The target is a CinA family protein from Chitinophagaceae. Its binding site is a mostly helical patch where nonpolar side chains and a tyrosine lie beside acidic residues.

Target sequence: MHPIVKQENNMNQFSDSVLQDIGSLLLSKQETISVAESVTSGLLQFGISCIKDASKFFQGGITAYNIAQKYAHLKVEPIHALEVNCVSQKVATEMSLEVCERFKSDWGVAVTGYASPVPESDNKTFAYFSISVHGKLVEAGQLNSSKENPADVQHDFAAAIFERLRSTIIAHKSEKV

Starting minibinder, 63 residues: GLTPEQEAAVQRSVARAQARFKAIVEHELGVPGLSRPQKRDVEAMLERAREDMLESARRRALQ

Modelled complex:
């Protein structure tokens, strides 16, 4: 009798406290959020959808996986995108700003990058993310992961973005009225 | 606006970018295999992209 392998929970799990905090912050401000993904392939959308009462603040999201789709749905400017294979801080910022317009949300979060080593990335994994609110970029950066498995790299990117999103909403919420 | 020389340079630069973008889009979307209405949609998107690139390049040239 071969051992029964525990059926692994195939759901990528993110910190429940981080996600619940994001939801509580957005609800208290009566603000909404949308996400524009590439490399994370729906992990941001999934994580946000798992938050209690997500239908009250989550306007939706899009995964745009090539330059045609990034232009068509997110208005990513092709001149620069062609030069960087759609992977740069500028592309992530354009995606975060346009997703707000597309979904009529207050907050927009975007990510573009490489979860597998490929020639275009000089055989490295990394991503750029951007967080925008009300037409302005408020947080940005580069993400890295030490994981080998591409799915684990994608998870690391999404988890880091949720941490940064929480801290960014906290900072924006503390502005005086 | 732009001088005639600046406009000519913008037009050449955008033409090069458009040709490259068109080739990539046609490959990514498998345009030869699309229906005639779908091909028209792609052509309209490519024309919008050319116009957007022109606007962007002209704005940069005025700086």
């Amino acid at each position: 009798m071969h051992p029964i392998v525990k059926q692994e929970n195939n759901m990528n799990q993110f910190s429940d406290s981080v996600l619940q905090d994001i939801g509580s912050l957005l609800l208290s401000k009566q603000e909404t959020i949308s996400v524009a993904e590439s490399v994370t392939s729906g992990l941001l959308q999934f994580g946000i959808s798992c938050i209690k009462d997500a239908s009250k603040f989550f306007q939706g999201g899009i995964t745009a996986y090539n330059i045609a789709q990034k232009y068509a749905h997110l208005k990513v400017e092709p001149i620069h995108a062609l030069e960087v294979n759609c992977v740069s801080q500028k592309v992530a910022t354009e995606m975060s700003l346009e997703v707000c317009e597309r979904f009529k949300s207050d907050w927009g979060v975007a990510v573009t990058g490489y979860a597998s080593p490929v020639p275009e990335s000089d055989n490295k994994t990394f991503a750029y993310f951007s967080i925008s609110v009300h037409g302005k970029l408020v947080e940005a950066g580069q993400l890295n992961s030490s994981k080998e498995n591409p799915a684990d790299v994608q998870h690391d990117f999404a988890a880091a973005i949720f941490e940064r999103l929480r801290s960014t909403i906290i900072a924006h919420k503390s502005e005086k009225v | 606006g732009l001088t005639p020389e600046q406009e000519a340079a913008v037009q050449r630069s955008v033409a090069r970018a458009q040709a490259r973008f068109k080739a990539i889009v046609e490959h990514e979307l498998g345009v030869p295999g699309l229906s005639r209405p779908q091909k028209r949609d792609v052509e309209a998107m490519l024309e919008r992209a050319r116009e957007d690139m022109l606007e962007s390049a002209r704005r940069r040239a005025l700086q």

The site runs from Asn66 to Glu83 of the target, so every lower residue number here belongs to the binder, which meets the site with two helices. All structures and binding outcomes described are computed predictions, and none comes from an experiment. Each mutant is made from, and compared with, the best design so far, called the incumbent.

How is the thermodynamic favourability of binding affected by valine in place of both Ile24 and Ala57?

Prediction: It goes down sharply. In the starting design, Ile24 on helix 1 grazes the target's Ile67 and Leu82, while Ala57 on helix 2 makes no lasting contact. The mutant cannot be placed reliably on the target. Valine suits helices poorly, which may contribute, but such light contacts do not explain so large a loss.

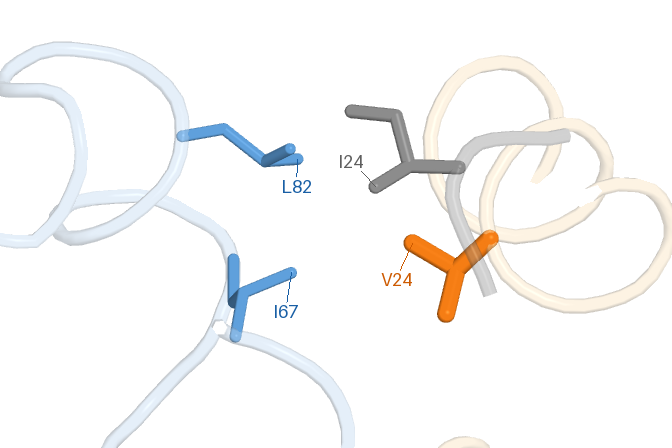
Valine in place of Ile24, overlaid on the earlier pose, with the old side chain gray, the new one orange, and target residues Ile67 and Leu82 blue. In every panel, a dashed line is a polar contact in that particular model; the text counts only contacts that most of the models share.

Does putting leucine in place of Arg20, tyrosine in place of Ala49 and lysine in place of Arg60 improve binding?

Prediction: No, modelled binding is far worse, and no dependable complex emerges. In the incumbent, Arg20 on helix 1 lies against target Leu82 and hydrogen-bonds to its backbone. On helix 2, Ala49 nestles against target Tyr71 with a backbone hydrogen bond, and Arg60 brushes Glu77 and Ile79. Tyrosine may be too large for the alanine's place, though its effect is not isolated.

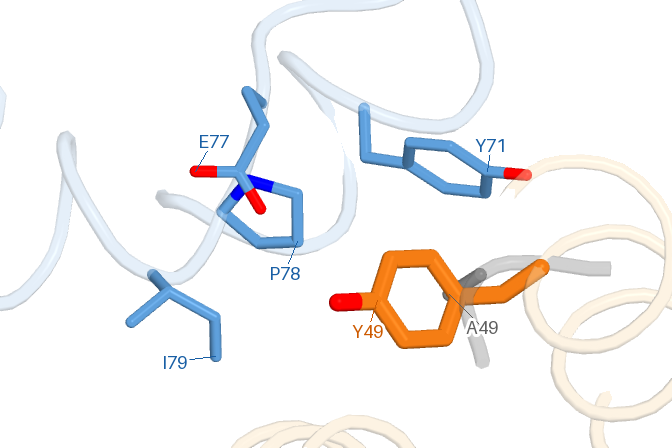
Tyrosine in place of Ala49, with target Tyr71, Glu77, Pro78 and Ile79.

What is the verdict on glutamate in place of Ala9 with tryptophan in place of Phe21?

Prediction: Strongly detrimental. Both positions are on helix 1, where Ala9 has no regular target partner and Phe21 rests on the target's Ile67, Tyr71 and Pro78. The mutant has no trustworthy bound structure, so the contacts cannot show whether one mutation or the pairing is responsible.

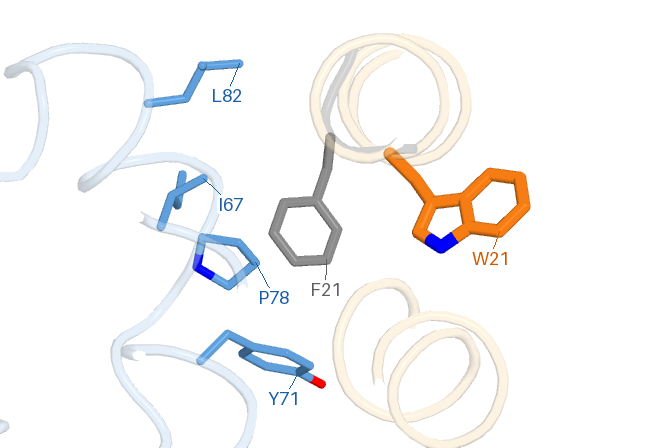
Tryptophan in place of Phe21, with target Ile67, Tyr71, Pro78 and Leu82.

Would arginine in place of Phe21 with lysine in place of Val25 count as an affinity-maturing change?

Prediction: No, computed affinity erodes severely, and the binder's placement becomes uncertain. Phe21 covers the target's Ile67, Tyr71 and Pro78, and Val25, a turn along helix 1, covers Ala68. Burying positive charges against this largely nonpolar surface probably costs them their water with little in return.

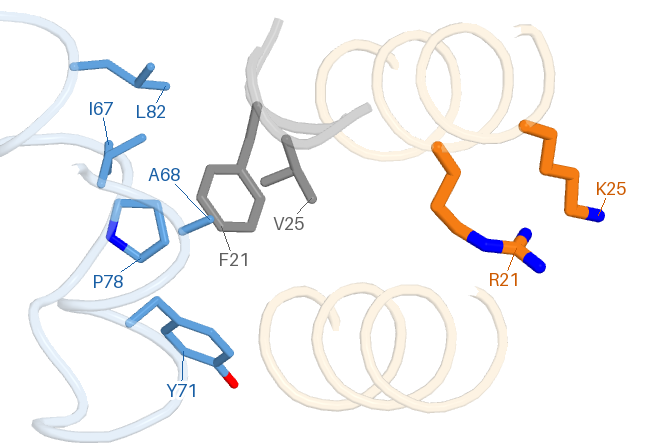
Arginine in place of Phe21 and lysine in place of Val25, overlaid on the earlier pose, with target Ile67, Ala68, Tyr71, Pro78 and Leu82.

Does valine in place of Arg20, together with glutamate in place of Ala49, tend to improve or spoil binding?

Prediction: It is expected to spoil it badly, with no convincing complex found. Valine cannot reproduce an arginine side chain's hydrogen bond to the backbone of target Leu82. Glutamate brings bulk and charge to where Ala49 meets target Tyr71. Crowding there would fit the earlier tyrosine result too, but both mutants also lose Arg20.

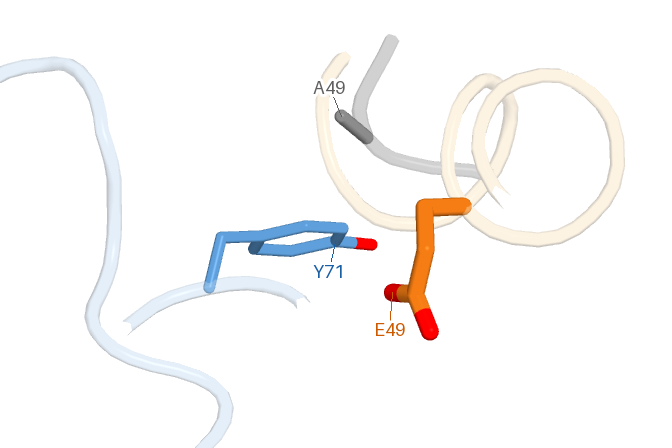
Glutamate in place of Ala49, overlaid on the earlier pose, with target Tyr71.

Is the mutant with arginine in place of Glu47 and glutamate in place of Arg60 a weaker or stronger partner for the target?

Prediction: Much weaker, it appears, and without a well-defined bound position. Both mutations reverse charges on helix 2. Glu47 makes no consistent contact, whereas Arg60 lightly touches the target's Glu77 and Ile79. A glutamate at 60 might be repelled by this acidic part of the site.

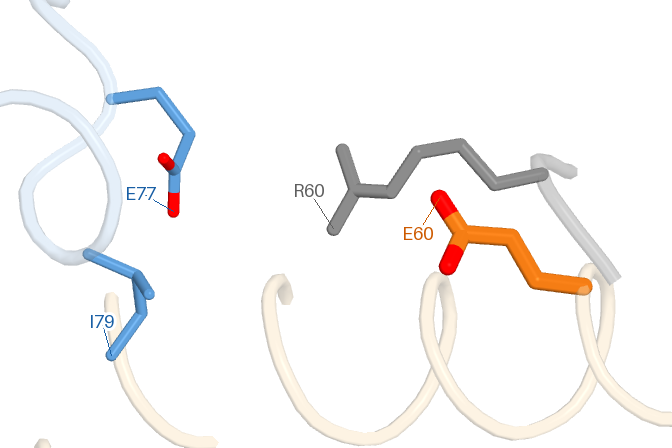
Glutamate in place of Arg60, with target Glu77 and Ile79.

What happens to the favourability of binding with leucine in place of Ile24 and glutamine in place of Met45?

Prediction: It falls steeply, and the starting design remains the incumbent. Ile24 only skims the target's Ile67 and Leu82, but Met45 on helix 2 lies against Tyr71 and Ala72. A polar amide may serve that surface less well than methionine does, although there is no reliable mutant complex in which to check.

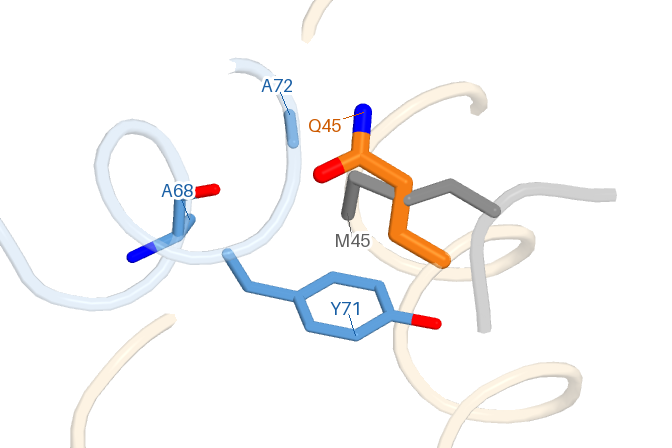
Glutamine in place of Met45, with target Ala68, Tyr71 and Ala72.

Does phenylalanine in place of Gln18, with tryptophan in place of Phe21, improve binding?

Prediction: Yes, modelled binding improves, and both helix 1 mutations are carried forward. Trp21 keeps the phenylalanine's target partners, Ile67, Tyr71 and Pro78, and its broader ring may cover them more fully. Position 18 makes no lasting contact before or after, so any contribution is presumably indirect. The same tryptophan fares badly alongside Glu9, which shows how much an accompanying mutation can matter.

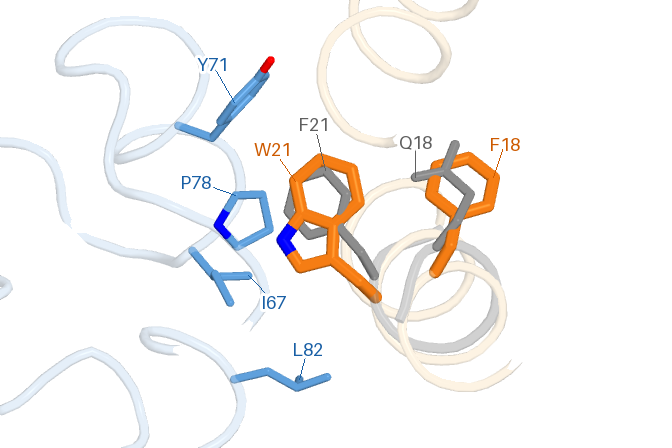
Tryptophan in place of Phe21 and phenylalanine in place of Gln18, with target Ile67, Tyr71, Pro78 and Leu82.

Would leucine in place of Ile24, valine in place of Leu29 and tyrosine in place of Asp52 mature affinity?

Prediction: No, they erode predicted affinity. Leu24 settles against target Ile67, but the shorter Val29 only grazes Ala68 and Gln69, where Leu29 sits firmly on Ala68. On helix 2, Tyr52 exchanges the aspartate's hydrogen bond to target Tyr71 for packing against Tyr71, Glu77 and Pro78. The added packing seemingly fails to repay what is lost.

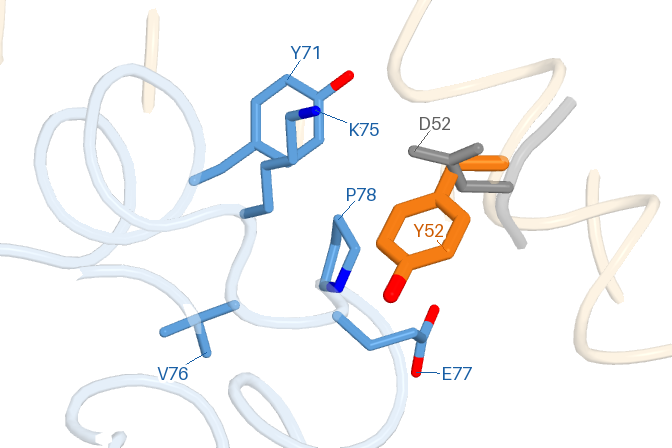
Tyrosine in place of Asp52, with target Tyr71, Lys75, Val76, Glu77 and Pro78.

Does asparagine in place of Asp52, with histidine in place of Arg60, tend to help or spoil binding?

Prediction: It tends to spoil modelled binding. Asn52 still hydrogen-bonds to target Tyr71, and neither residue at 60 holds a contact in this comparison, so the contacts leave the loss unexplained. Charged aspartate may be the better acceptor for the tyrosine hydroxyl, or arginine may offer longer-range attraction to the target's glutamates.

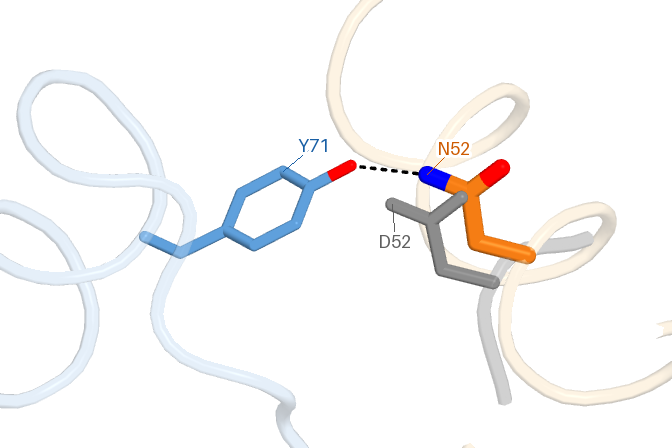
Asparagine in place of Asp52, with target Tyr71.

Is the mutant with lysine in place of Ala17 and valine in place of Ser56 a weaker or stronger partner?

Prediction: Stronger, as modelled, and it becomes the incumbent. On helix 1, Ala17 scarcely reaches target Leu82, whereas Lys17 lies along Ile79 and forms a salt bridge with Glu83. On helix 2, Val56 keeps the serine's contact with target Glu77 and adds Ile79. Covering that isoleucine from both helices plausibly helps, though neither mutation can take sole credit.

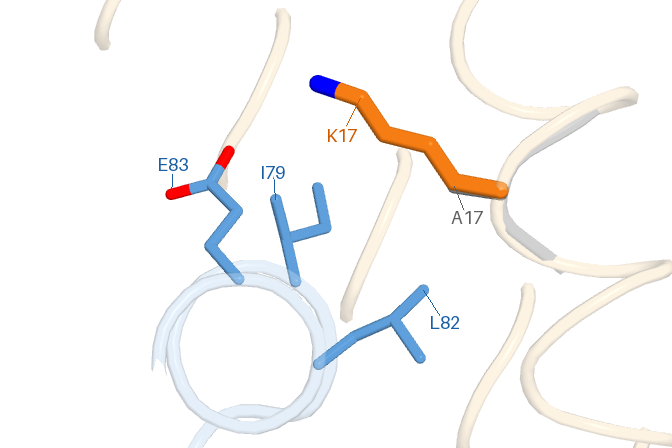
Lysine in place of Ala17, with target Ile79, Leu82 and Glu83.

How is the favourability of binding affected by glutamate in place of Ala9, proline in place of Val31 and glutamate in place of Arg60?

Prediction: It goes down. Position 9 and loop position 31 have no regular target partners in either design. Glu60 loses the arginine's light touch on the target's Ile79 and Glu83, while the binder's Arg48 gains a backbone hydrogen bond to Tyr71. Repulsion from Glu83 is a reasonable suspect, but Glu9 also appears in an earlier losing mutant, and proline could alter the loop.

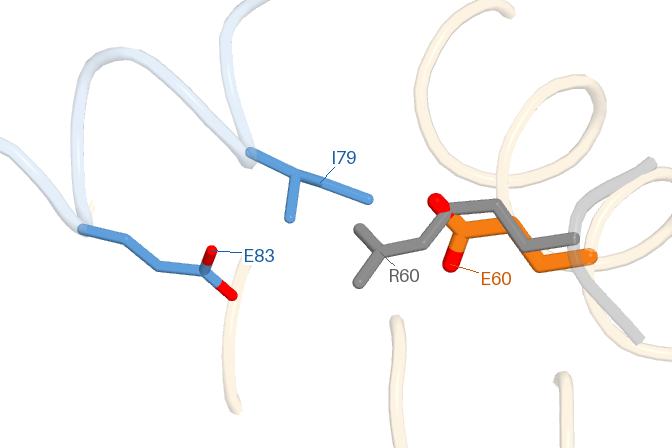
Glutamate in place of Arg60, with target Ile79 and Glu83.

Do glutamate in place of Gln6, leucine in place of Lys17 and arginine in place of Glu47 improve binding?

Prediction: Yes, computed binding improves, and all three join the incumbent. Leu17 gives up the salt bridge to target Glu83 but stays against Ile79, suggesting that nonpolar contact matters more here than charge. In the new incumbent, Glu83 pairs with the binder's Arg60 instead. Positions 6 and 47 make no sustained target contact before or after, though they could act through helix stability or charge distribution.

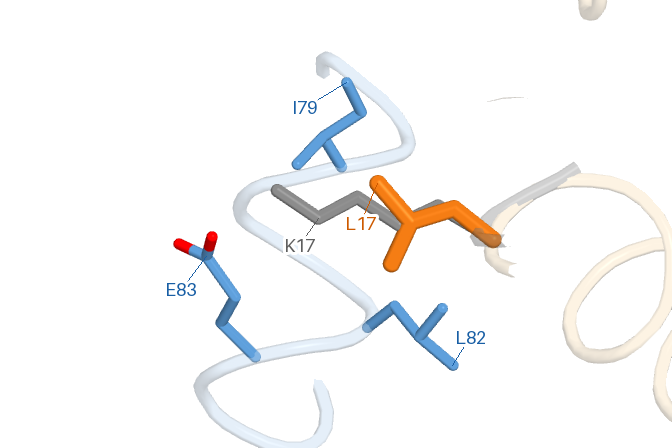
Leucine in place of Lys17, with target Ile79, Leu82 and Glu83.

What is the verdict on phenylalanine in place of Trp21 with proline in place of Arg60?

Prediction: Detrimental. Phe21 retains the target's Ile67, Tyr71 and Pro78 and even adds Leu82. Pro60 loses the salt bridge to target Glu83 and, lacking a backbone amide hydrogen, may fray the end of helix 2. Proline is the more evident suspect, so this mutant does not settle which ring is better at 21.

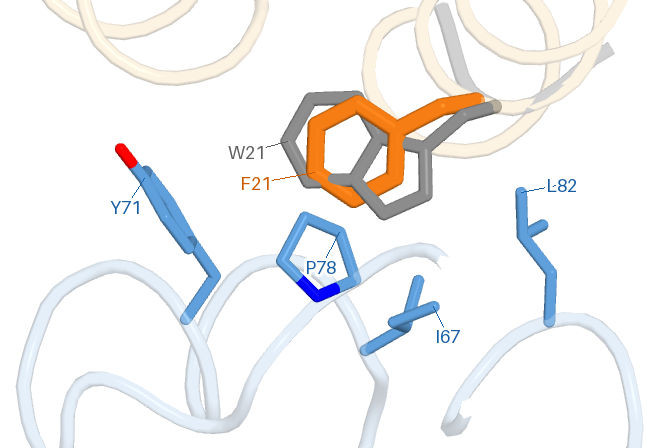
Phenylalanine in place of Trp21, with target Ile67, Tyr71, Pro78 and Leu82.

Would tryptophan in place of Ile24 with histidine in place of Arg60 be considered affinity-maturing?

Prediction: No, expected affinity erodes greatly, and no credible bound arrangement remains. Ile24 only brushes the target's Ile67 and Leu82, but that need not mean there is room for tryptophan. Histidine, shorter than arginine and mostly neutral, is unlikely to keep the salt bridge to target Glu83. Either change could contribute.

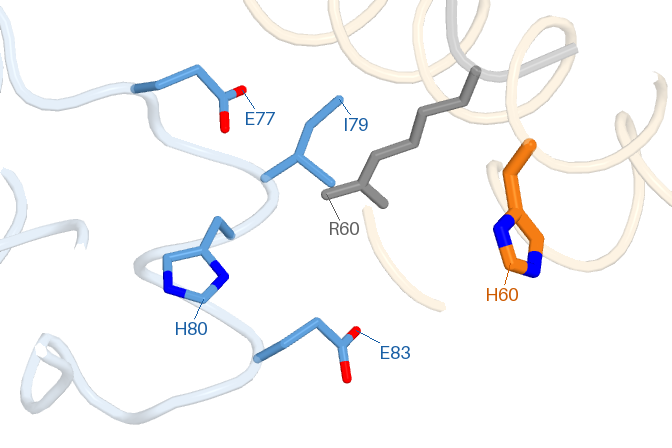
Histidine in place of Arg60, with target Glu77, Ile79, His80 and Glu83.

Do tyrosine in place of Leu17, glutamate in place of Arg20 and tyrosine in place of Met45 tend to improve or spoil binding?

Prediction: They spoil modelled binding severely. Tyr17 keeps target Ile79, adds Leu82 and hydrogen-bonds to Glu83, while Glu20 still rests on Leu82. Tyr45 keeps the target's Tyr71 and Ala72 and also meets Ala68, hydrogen-bonding to its backbone. These richer contacts do not explain the loss. Strain from the bulky rings, or a new negative charge near an acidic site, might outweigh them.

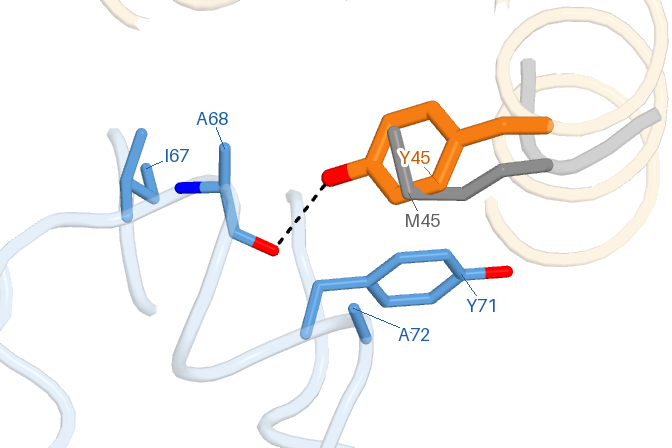
Tyrosine in place of Met45, with target Ile67, Ala68, Tyr71 and Ala72.

The best design overall is the standing incumbent, which differs from the start by carrying Glu6, Leu17, Phe18, Trp21, Arg47 and Val56. It is predicted to be a far better binder than the starting design, and its interface is modelled with confidence.

Final sequence: GLTPEEEAAVQRSVARLFARWKAIVEHELGVPGLSRPQKRDVEAMLRRAREDMLEVARRRALQ

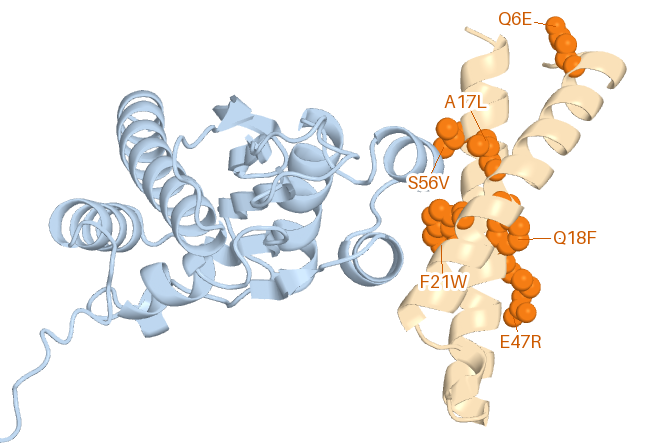
The whole final complex, with the target pale blue, the binder pale orange, and side chains that differ from the start as orange spheres.

The predictions favour a binder that covers this target's nonpolar surface from both helices. On helix 1, that means an aromatic ring at 21 against the target's Ile67, Tyr71 and Pro78, leucine at 17 against Ile79, and Val25 and Leu29 over Ala68. On helix 2, it means Met45 against the target's Tyr71 and Ala72, Met53 against Pro78 and Ile79, and valine at 56 against Glu77 and Ile79. Arg20 adds contact with target Leu82.

Polar interactions complete the favoured interface. The small Ala49, through its backbone, and Asp52 both hydrogen-bond to target Tyr71. Glu28 lies against target Asn66 and bonds to the backbone of Ala68, and Arg60 pairs with target Glu83. Glu28 and Met53 are never varied, so their support is structural only.

Since every mutant combines mutations, the cautions are inferences. The predictions lean against charges at 21 and 25, larger side chains at 49, a shorter one at 29, glutamate at 9, and replacing Arg20, Ile24, Met45, Asp52 or Arg60. They favour well-fitted nonpolar packing with the polar anchors kept, over extra bulk that merely touches more of the target.